User: The target is a DUF2383 domain-containing protein from Rhodobacterales, and its site is a helical stretch with an adjoining loop.

Target sequence: MSQRLNNLNTIVAVLKSGAEFYRKASRATGKTELESLFIEHAELREKVAVELSELIDEAGHEPAEASTVEQGRAHLTRIGTIFNDRDDTLVSGLEEHEDRTLAAFREAIQHRDNERDKPMLESYMQMFQHSHDKMRALKQAA

Starting 65-residue minibinder: MITAKQIREYGRQNPEQRRAVEIALRHLRELTGSESEDAEFDEDTVRRAAVVGLQAVADEEEAAQ

Modelled complex:
């Protein structure tokens, strides 16, 4: 498989795991405003993952499933909510996941095999940068 | 469900809480009689074990003052 499609699939895997993480966090928080925010963030990730998955499928390749490494990190955050403040731990773990999501986008944008994808990826990254800024603000206000 | 392995890994990744995690994990193993890393515990059982571990560490720190 081409490096172009590998890089896009890395993003798909991270987005699918991020959506799972946000949906689980929405069910774990006791605060209605965080529940709504986490669902909104999950929906964004699901939409972009579907769009990228369709592109990869149309190119004749299998779209990735959720990242197992990121699923493992989410499990550690879940355990962290048991030993620490629940919502602070959720926000911190989600913000860190978003850092890695943005890193996956940057890797693809900088790659020569993804030159034709760059306008699309930059547009998506702008939305995820806004998402990350919200989570960073919540983390700092804690 | 949370595995003993996941709890141990959490303690490795969070060294300032390692002692509380070790005590909690020991409590869970005593409750079930299992030393398996694949042993599974429901979240409520893990929460009660975490209270035990956190309380034990707090008591140790108080006694050391």
């Amino acid at each position: 498989m081409s490096q172009r499609l590998n890089n896009l699939n890395t993003i798909v895997a991270v987005l699918k795991s991020g959506a799972e993480f946000y949906r689980k966090a929405s069910r774990a928080t006791g605060k209605t405003e965080l529940e709504s925010l986490f669902i909104e963030h999950a929906e964004l990730r699901e939409k972009v993952a579907v769009e990228l998955s369709e592109l990869i499928d149309e190119a004749g390749h299998e779209p990735a499933e959720a990242s197992t490494v990121e699923q493992g990190r989410a499990h550690l955050t879940r355990i962290g909510t048991i030993f620490n403040d629940r919502d602070d731990t959720l926000v911190s773990g989600l913000e860190e996941h978003e850092d890695r999501t943005l890193a996956a986008f940057r890797e693809a944008i900088q790659h020569r095999d993804n030159e034709r994808d760059k306008p699309m990826l930059e547009s998506y990254m702008q939305m995820f940068q806004h998402s990350h800024d919200k989570m960073r603000a919540l983390k700092q206000a804690a | 469900m949370i595995t003993a392995k996941q709890i141990r890994e959490y303690g490795r990744q969070n060294p300032e809480q390692r002692r509380a995690v070790e005590i909690a994990l020991r409590h869970l193993r005593e409750l079930t009689g299992s030393e398996s890393e694949d042993a599974e515990f429901d979240e409520d059982t893990v929460r009660r074990a975490a209270v035990v571990g956190l309380q034990a560490v707090a008591d140790e720190e108080e006694a050391a003052q």

How do they meet?

Expert: All structures and effects on binding here are computed rather than measured, reflecting how a model judges the predicted interface. The target offers nonpolar L76, I79, I82 and F83, along with charged R78 and polar N84. Binder residues Y10, V21, A50 and L54 gather around target F83 from three helices.

User: What does the first step, V46->D in binder helix 3, do?

Expert: It is predicted to diminish binding greatly. Valine rests against target I82, whereas the aspartate variant has no reliable pose, probably because burying a charge against a hydrocarbon side chain is costly.

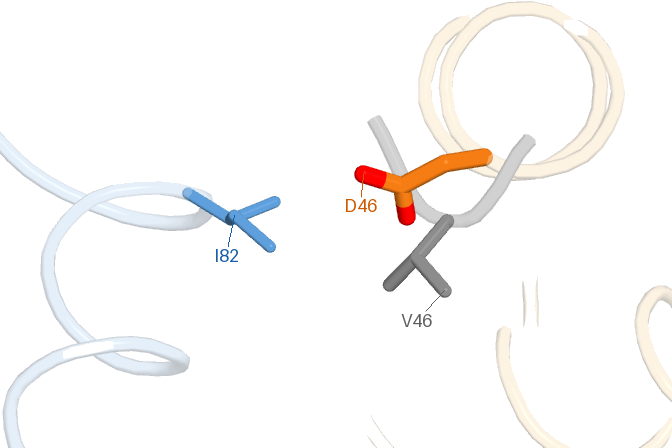
V46->D is overlaid on the earlier pose near target I82, with the old side chain gray, the new one orange and the target blue. Throughout, dashed lines are the polar contacts of just the one model drawn; only those that persist from model to model count as bonds in the text.

User: And V21->Y, in helix 2?

Expert: The calculation strongly disfavors it. Valine touches target F83, and with tyrosine the binder cannot be placed with confidence. The ring may be too bulky for this space.

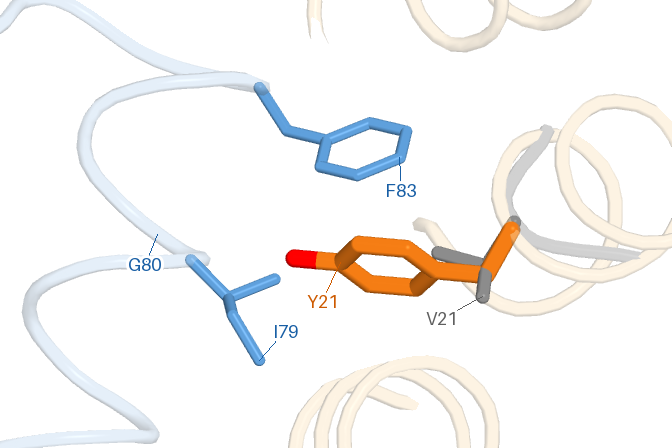
V21->Y is overlaid on the earlier pose beside target I79, G80 and F83.

User: What about A24->L, in the same helix?

Expert: It is predicted to be highly deleterious. Alanine only grazes target F83, while leucine packs against it, as binder A20 now does. However, binder A50 and L54 lose that ring, suggesting that extra bulk on helix 2 displaces it from helix 3.

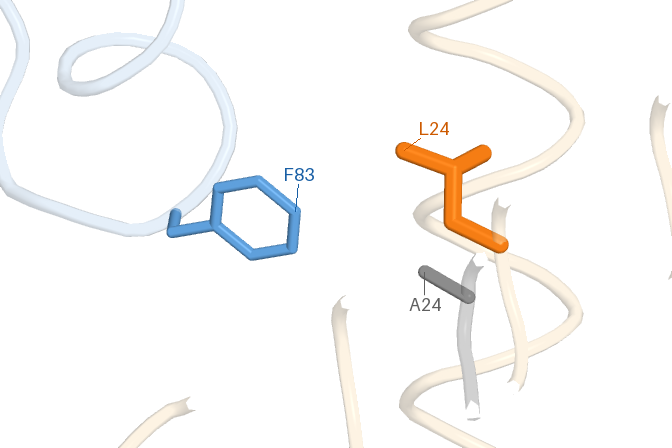
A24->L is shown with target F83.

User: How does E9->M/E43->I/A50->Q fare?

Expert: Predicted binding falls sharply, and no dependable pose emerges. Originally, E9 in helix 1 touches target L76, while in helix 3, E43 forms a salt bridge with target R78 and A50 meets F83. Losing the charge pair or crowding the ring could be responsible, but the changes are not separated.

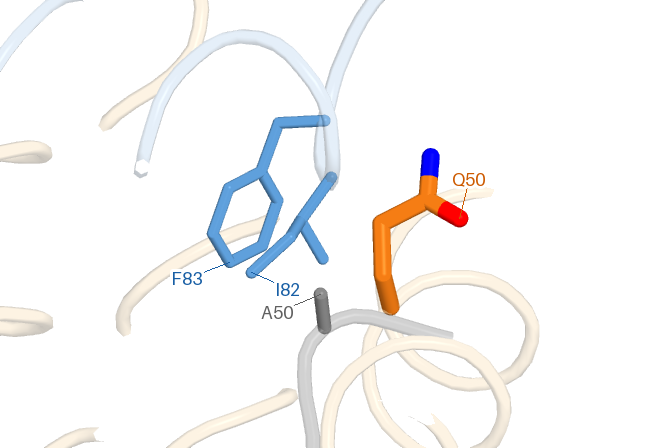
A50->Q is shown with target I82 and F83.

User: What happens with V21->E?

Expert: This is heavily disfavored by the calculation. Valine's contact with target F83 gives way to an uncertain pose. Together with the tyrosine result, that suggests a need for something both compact and nonpolar.

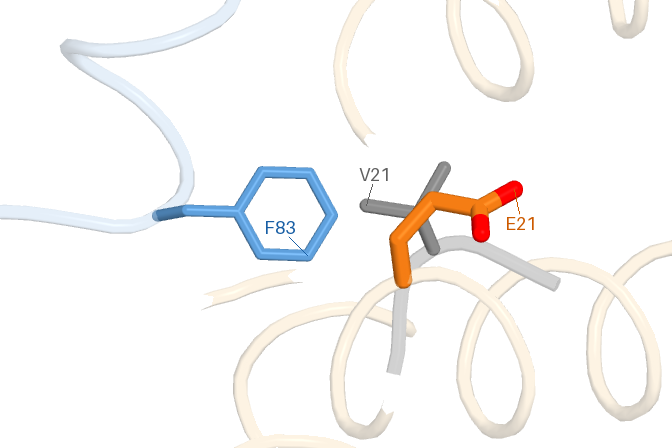
V21->E appears beside target F83.

User: And M1->F/R47->W/A50->M?

Expert: The combination is predicted to diminish binding severely. Beforehand, M1 in the opening loop skims target R78, and R47 and A50 lie against target I82 and F83 respectively. The replacements may overfill the interface, though without a trustworthy pose the cause stays open.

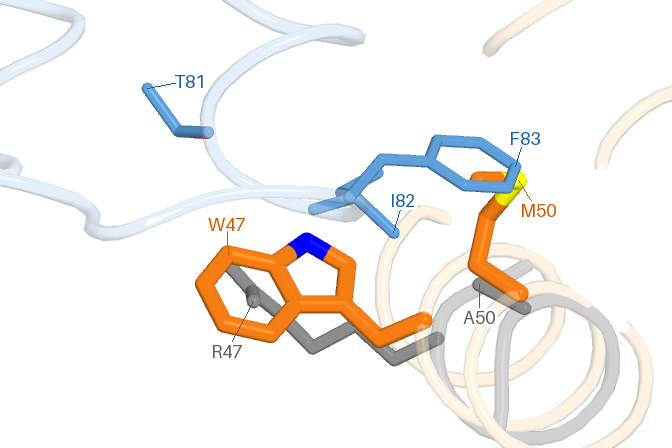
R47->W/A50->M is overlaid on the earlier pose near target T81, I82 and F83.

User: What comes of I7->L/A20->H/E43->P, one change in each helix?

Expert: It is predicted to be very deleterious. L7 remains marginal, brushing target F83 as well as I79, and H20 meets F83 more fully than alanine does. But the salt bridge to target R78 disappears, and binder L54 loses F83. Proline may also disturb helix 3.

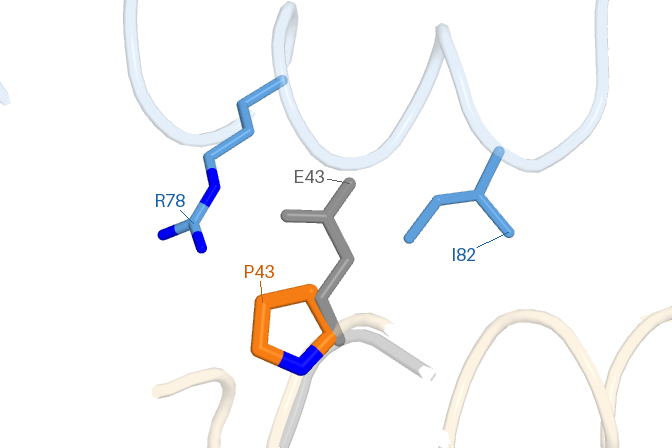
E43->P is shown with target R78 and I82.

User: How about R47->V alone?

Expert: The calculation disfavors it, so the starting design is still the running best. Both side chains lie against target I82, and the contacts do not explain the difference.

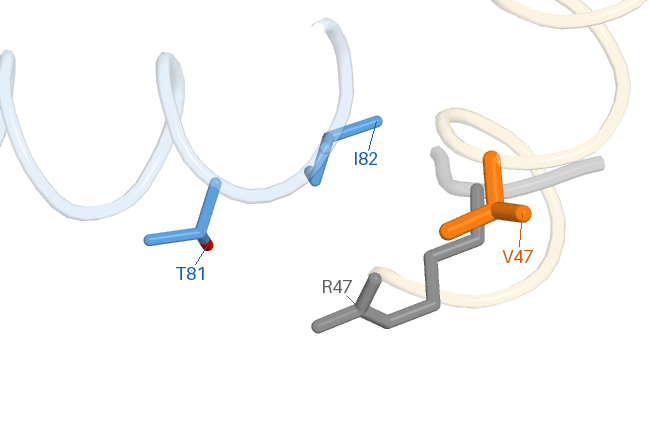
R47->V appears with target T81 and I82.

User: What does Q17->N/A39->V/L54->N do?

Expert: It is predicted to boost binding and becomes the running best, with all three changes carried forward. In helix 2, N17 keeps glutamine's hydrogen bond to target N84 but drops the one to the F83 backbone. In helix 3, N54 bonds to that backbone in place of leucine's packing on F83. Loop position 39 has no lasting target contact either way, and binder Y10 gains target L76. The rearranged hydrogen bonds may help, but no single change can be credited.

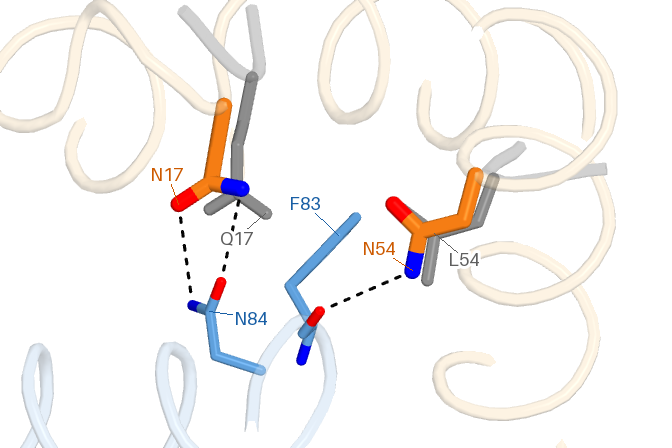
Q17->N/L54->N is shown with target F83 and N84.

User: On that background, what about R47->M?

Expert: A large loss of binding is predicted. Methionine hardly reaches target I82, where arginine packs. Since valine also fares worse, arginine's combination of a long stem and a charged tip may matter.

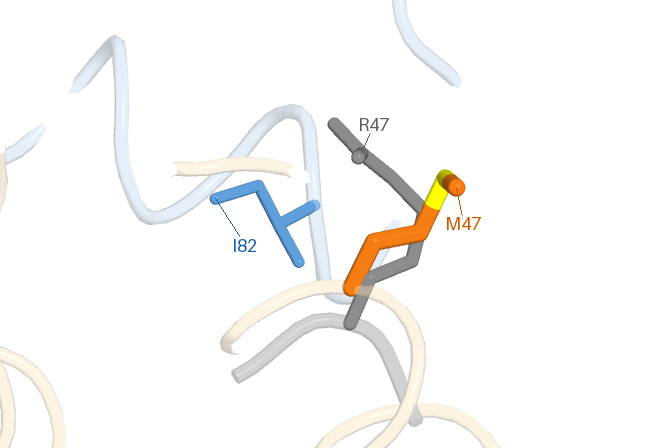
R47->M appears beside target I82.

User: And V51->S, in helix 3?

Expert: It is predicted to be about neutral and is not kept. Neither residue consistently touches the target, which may explain the tolerance, although binder A20 picks up a contact with target F83.

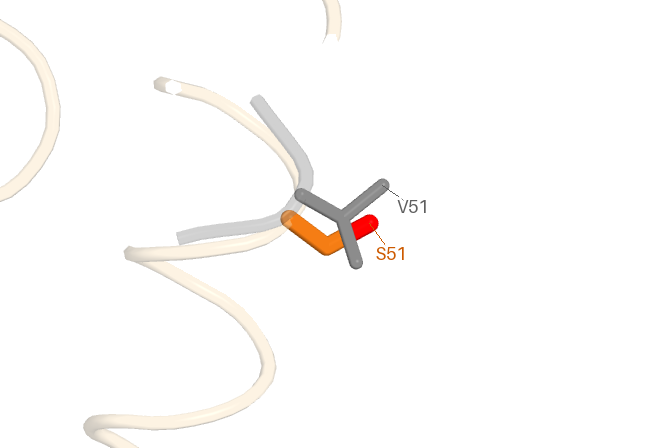
V51->S is shown with no target residue near enough to draw.

User: How does Q6->H/A20->M/E43->D turn out?

Expert: It is strongly disfavored by the calculation. In helix 1, Q6 only skims target L76 and I79, whereas H6 packs against H75 and I79 and hydrogen-bonds to H75. Binder M20 and V46 gain packing on target F83, and D43 retains the R78 salt bridge but loses I82. Meanwhile, binder Y10 loses L76, A24 loses F83, and N54 loses its hydrogen bond. The new contacts seem to come at the expense of more useful ones.

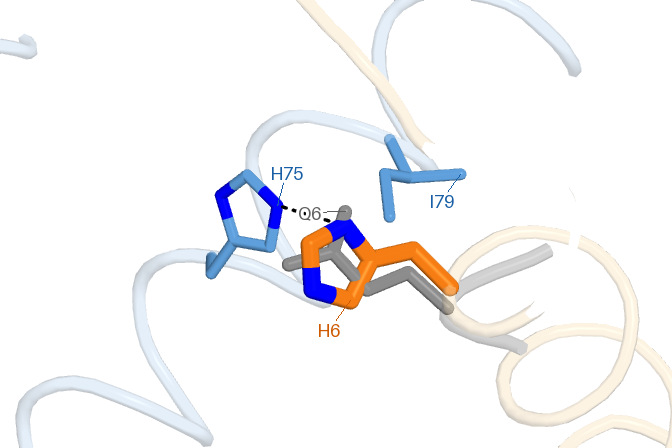
Q6->H is shown with target H75 and I79.

User: What about Y10->H, in helix 1?

Expert: This step is predicted to be deleterious. Tyrosine spans target L76, I79, G80 and F83 and hydrogen-bonds to N84, while histidine keeps only I79 and F83. Binder N54 also loses its bond to the target backbone. Binder M1, Q6 and I7 gain contacts, but these apparently cannot make up for the smaller ring.

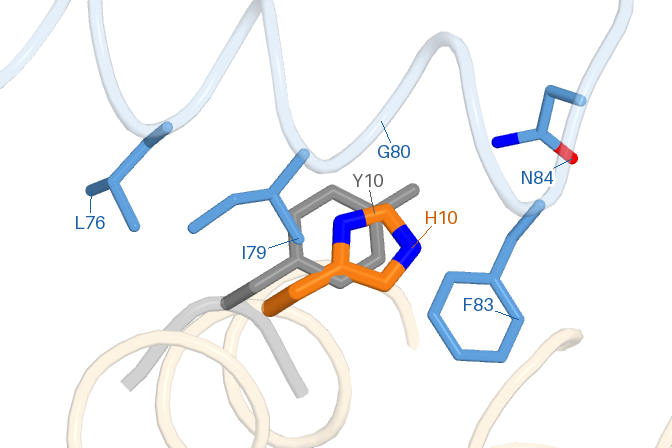
Y10->H appears among target L76, I79, G80, F83 and N84.

User: And Q6->K/I7->P/A50->V?

Expert: Binding is predicted to diminish steeply. Q6 and I7 lightly touch target I79 and A50 sits against F83, but the variant has no credible pose. Proline could break helix 1, or branched valine could crowd the ring.

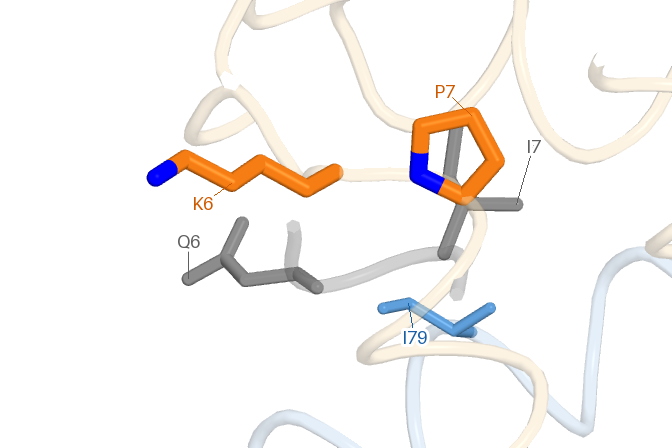
Q6->K/I7->P is overlaid on the earlier pose near target I79.

User: What follows from Q13->P/A50->S/N54->Y?

Expert: The calculation disfavors it by a wide margin, leaving the pose unresolved. In the running best, Q13 in helix 1 touches target L76, A50 touches F83, and N54 bonds to the F83 backbone. A helix-straining proline, a hydroxyl beside the ring or the loss of the amide might each contribute.

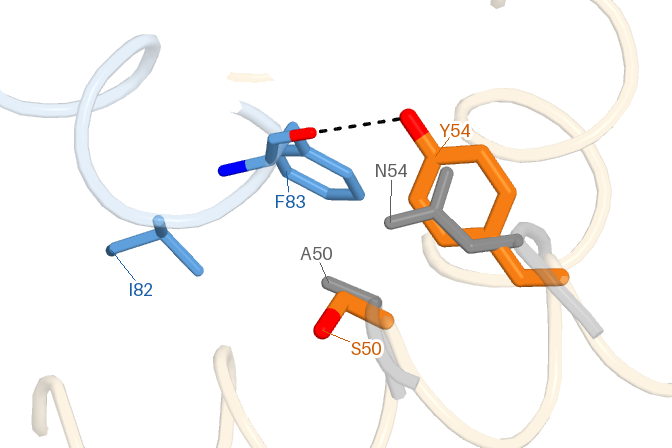
A50->S/N54->Y is shown with target I82 and F83.

User: How does Q6->S fare?

Expert: It is predicted to be beneficial and joins the running best. Like glutamine, serine only brushes target L76 and I79, and it also grazes H75. Binder I2 now packs against target R78. A smaller side chain may let the binder's opening loop settle closer, though serine's own contacts explain little.

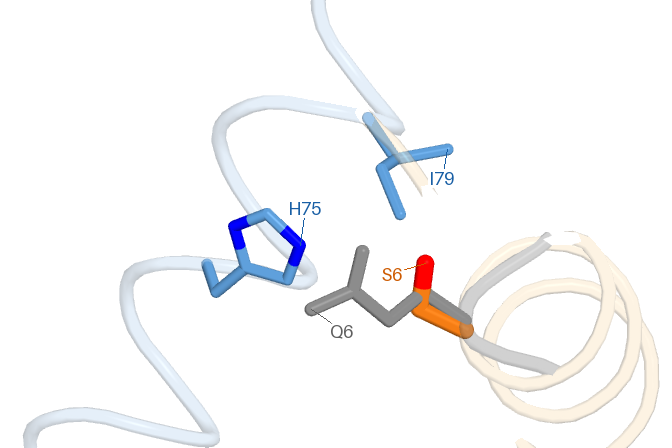
Q6->S appears with target H75 and I79.

User: Which design is best overall?

Expert: The one carrying Q6->S/Q17->N/A39->V/L54->N, which is strongly favored over the start by the calculation and has a confidently predicted interface.

Final sequence: MITAKSIREYGRQNPENRRAVEIALRHLRELTGSESEDVEFDEDTVRRAAVVGNQAVADEEEAAQ

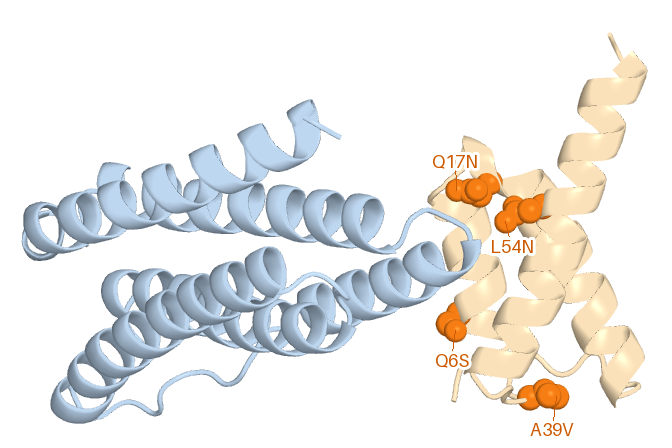
The final complex shows the target in pale blue and the binder in pale orange, with side chains that differ from the start as orange spheres.

User: What does this target want from a binder?

Expert: The predictions favor a snug nonpolar pocket for target F83, lined by compact binder residues V21, A24 and A50. They favor tyrosine at binder position 10, reaching across the target helix to N84, and short amides at 17 and 54, bonding to target N84 and the F83 backbone, though that pair is supported only as part of a combined change.

Around this core, the favored design holds target I82 with V46 and R47, pairs acidic E43 with target R78, and covers target I79 and L76 with I2 and E9. At binder position 6, small serine is preferred to glutamine.

The predictions argue against bulk at binder positions 21 and 24, negative charge at 21 and 46, and valine or methionine in place of R47. Helical prolines and replacements of A50 also look risky, although they appear only alongside other changes. An added contact is no sure gain in predicted binding, especially when existing contacts with target F83 are lost.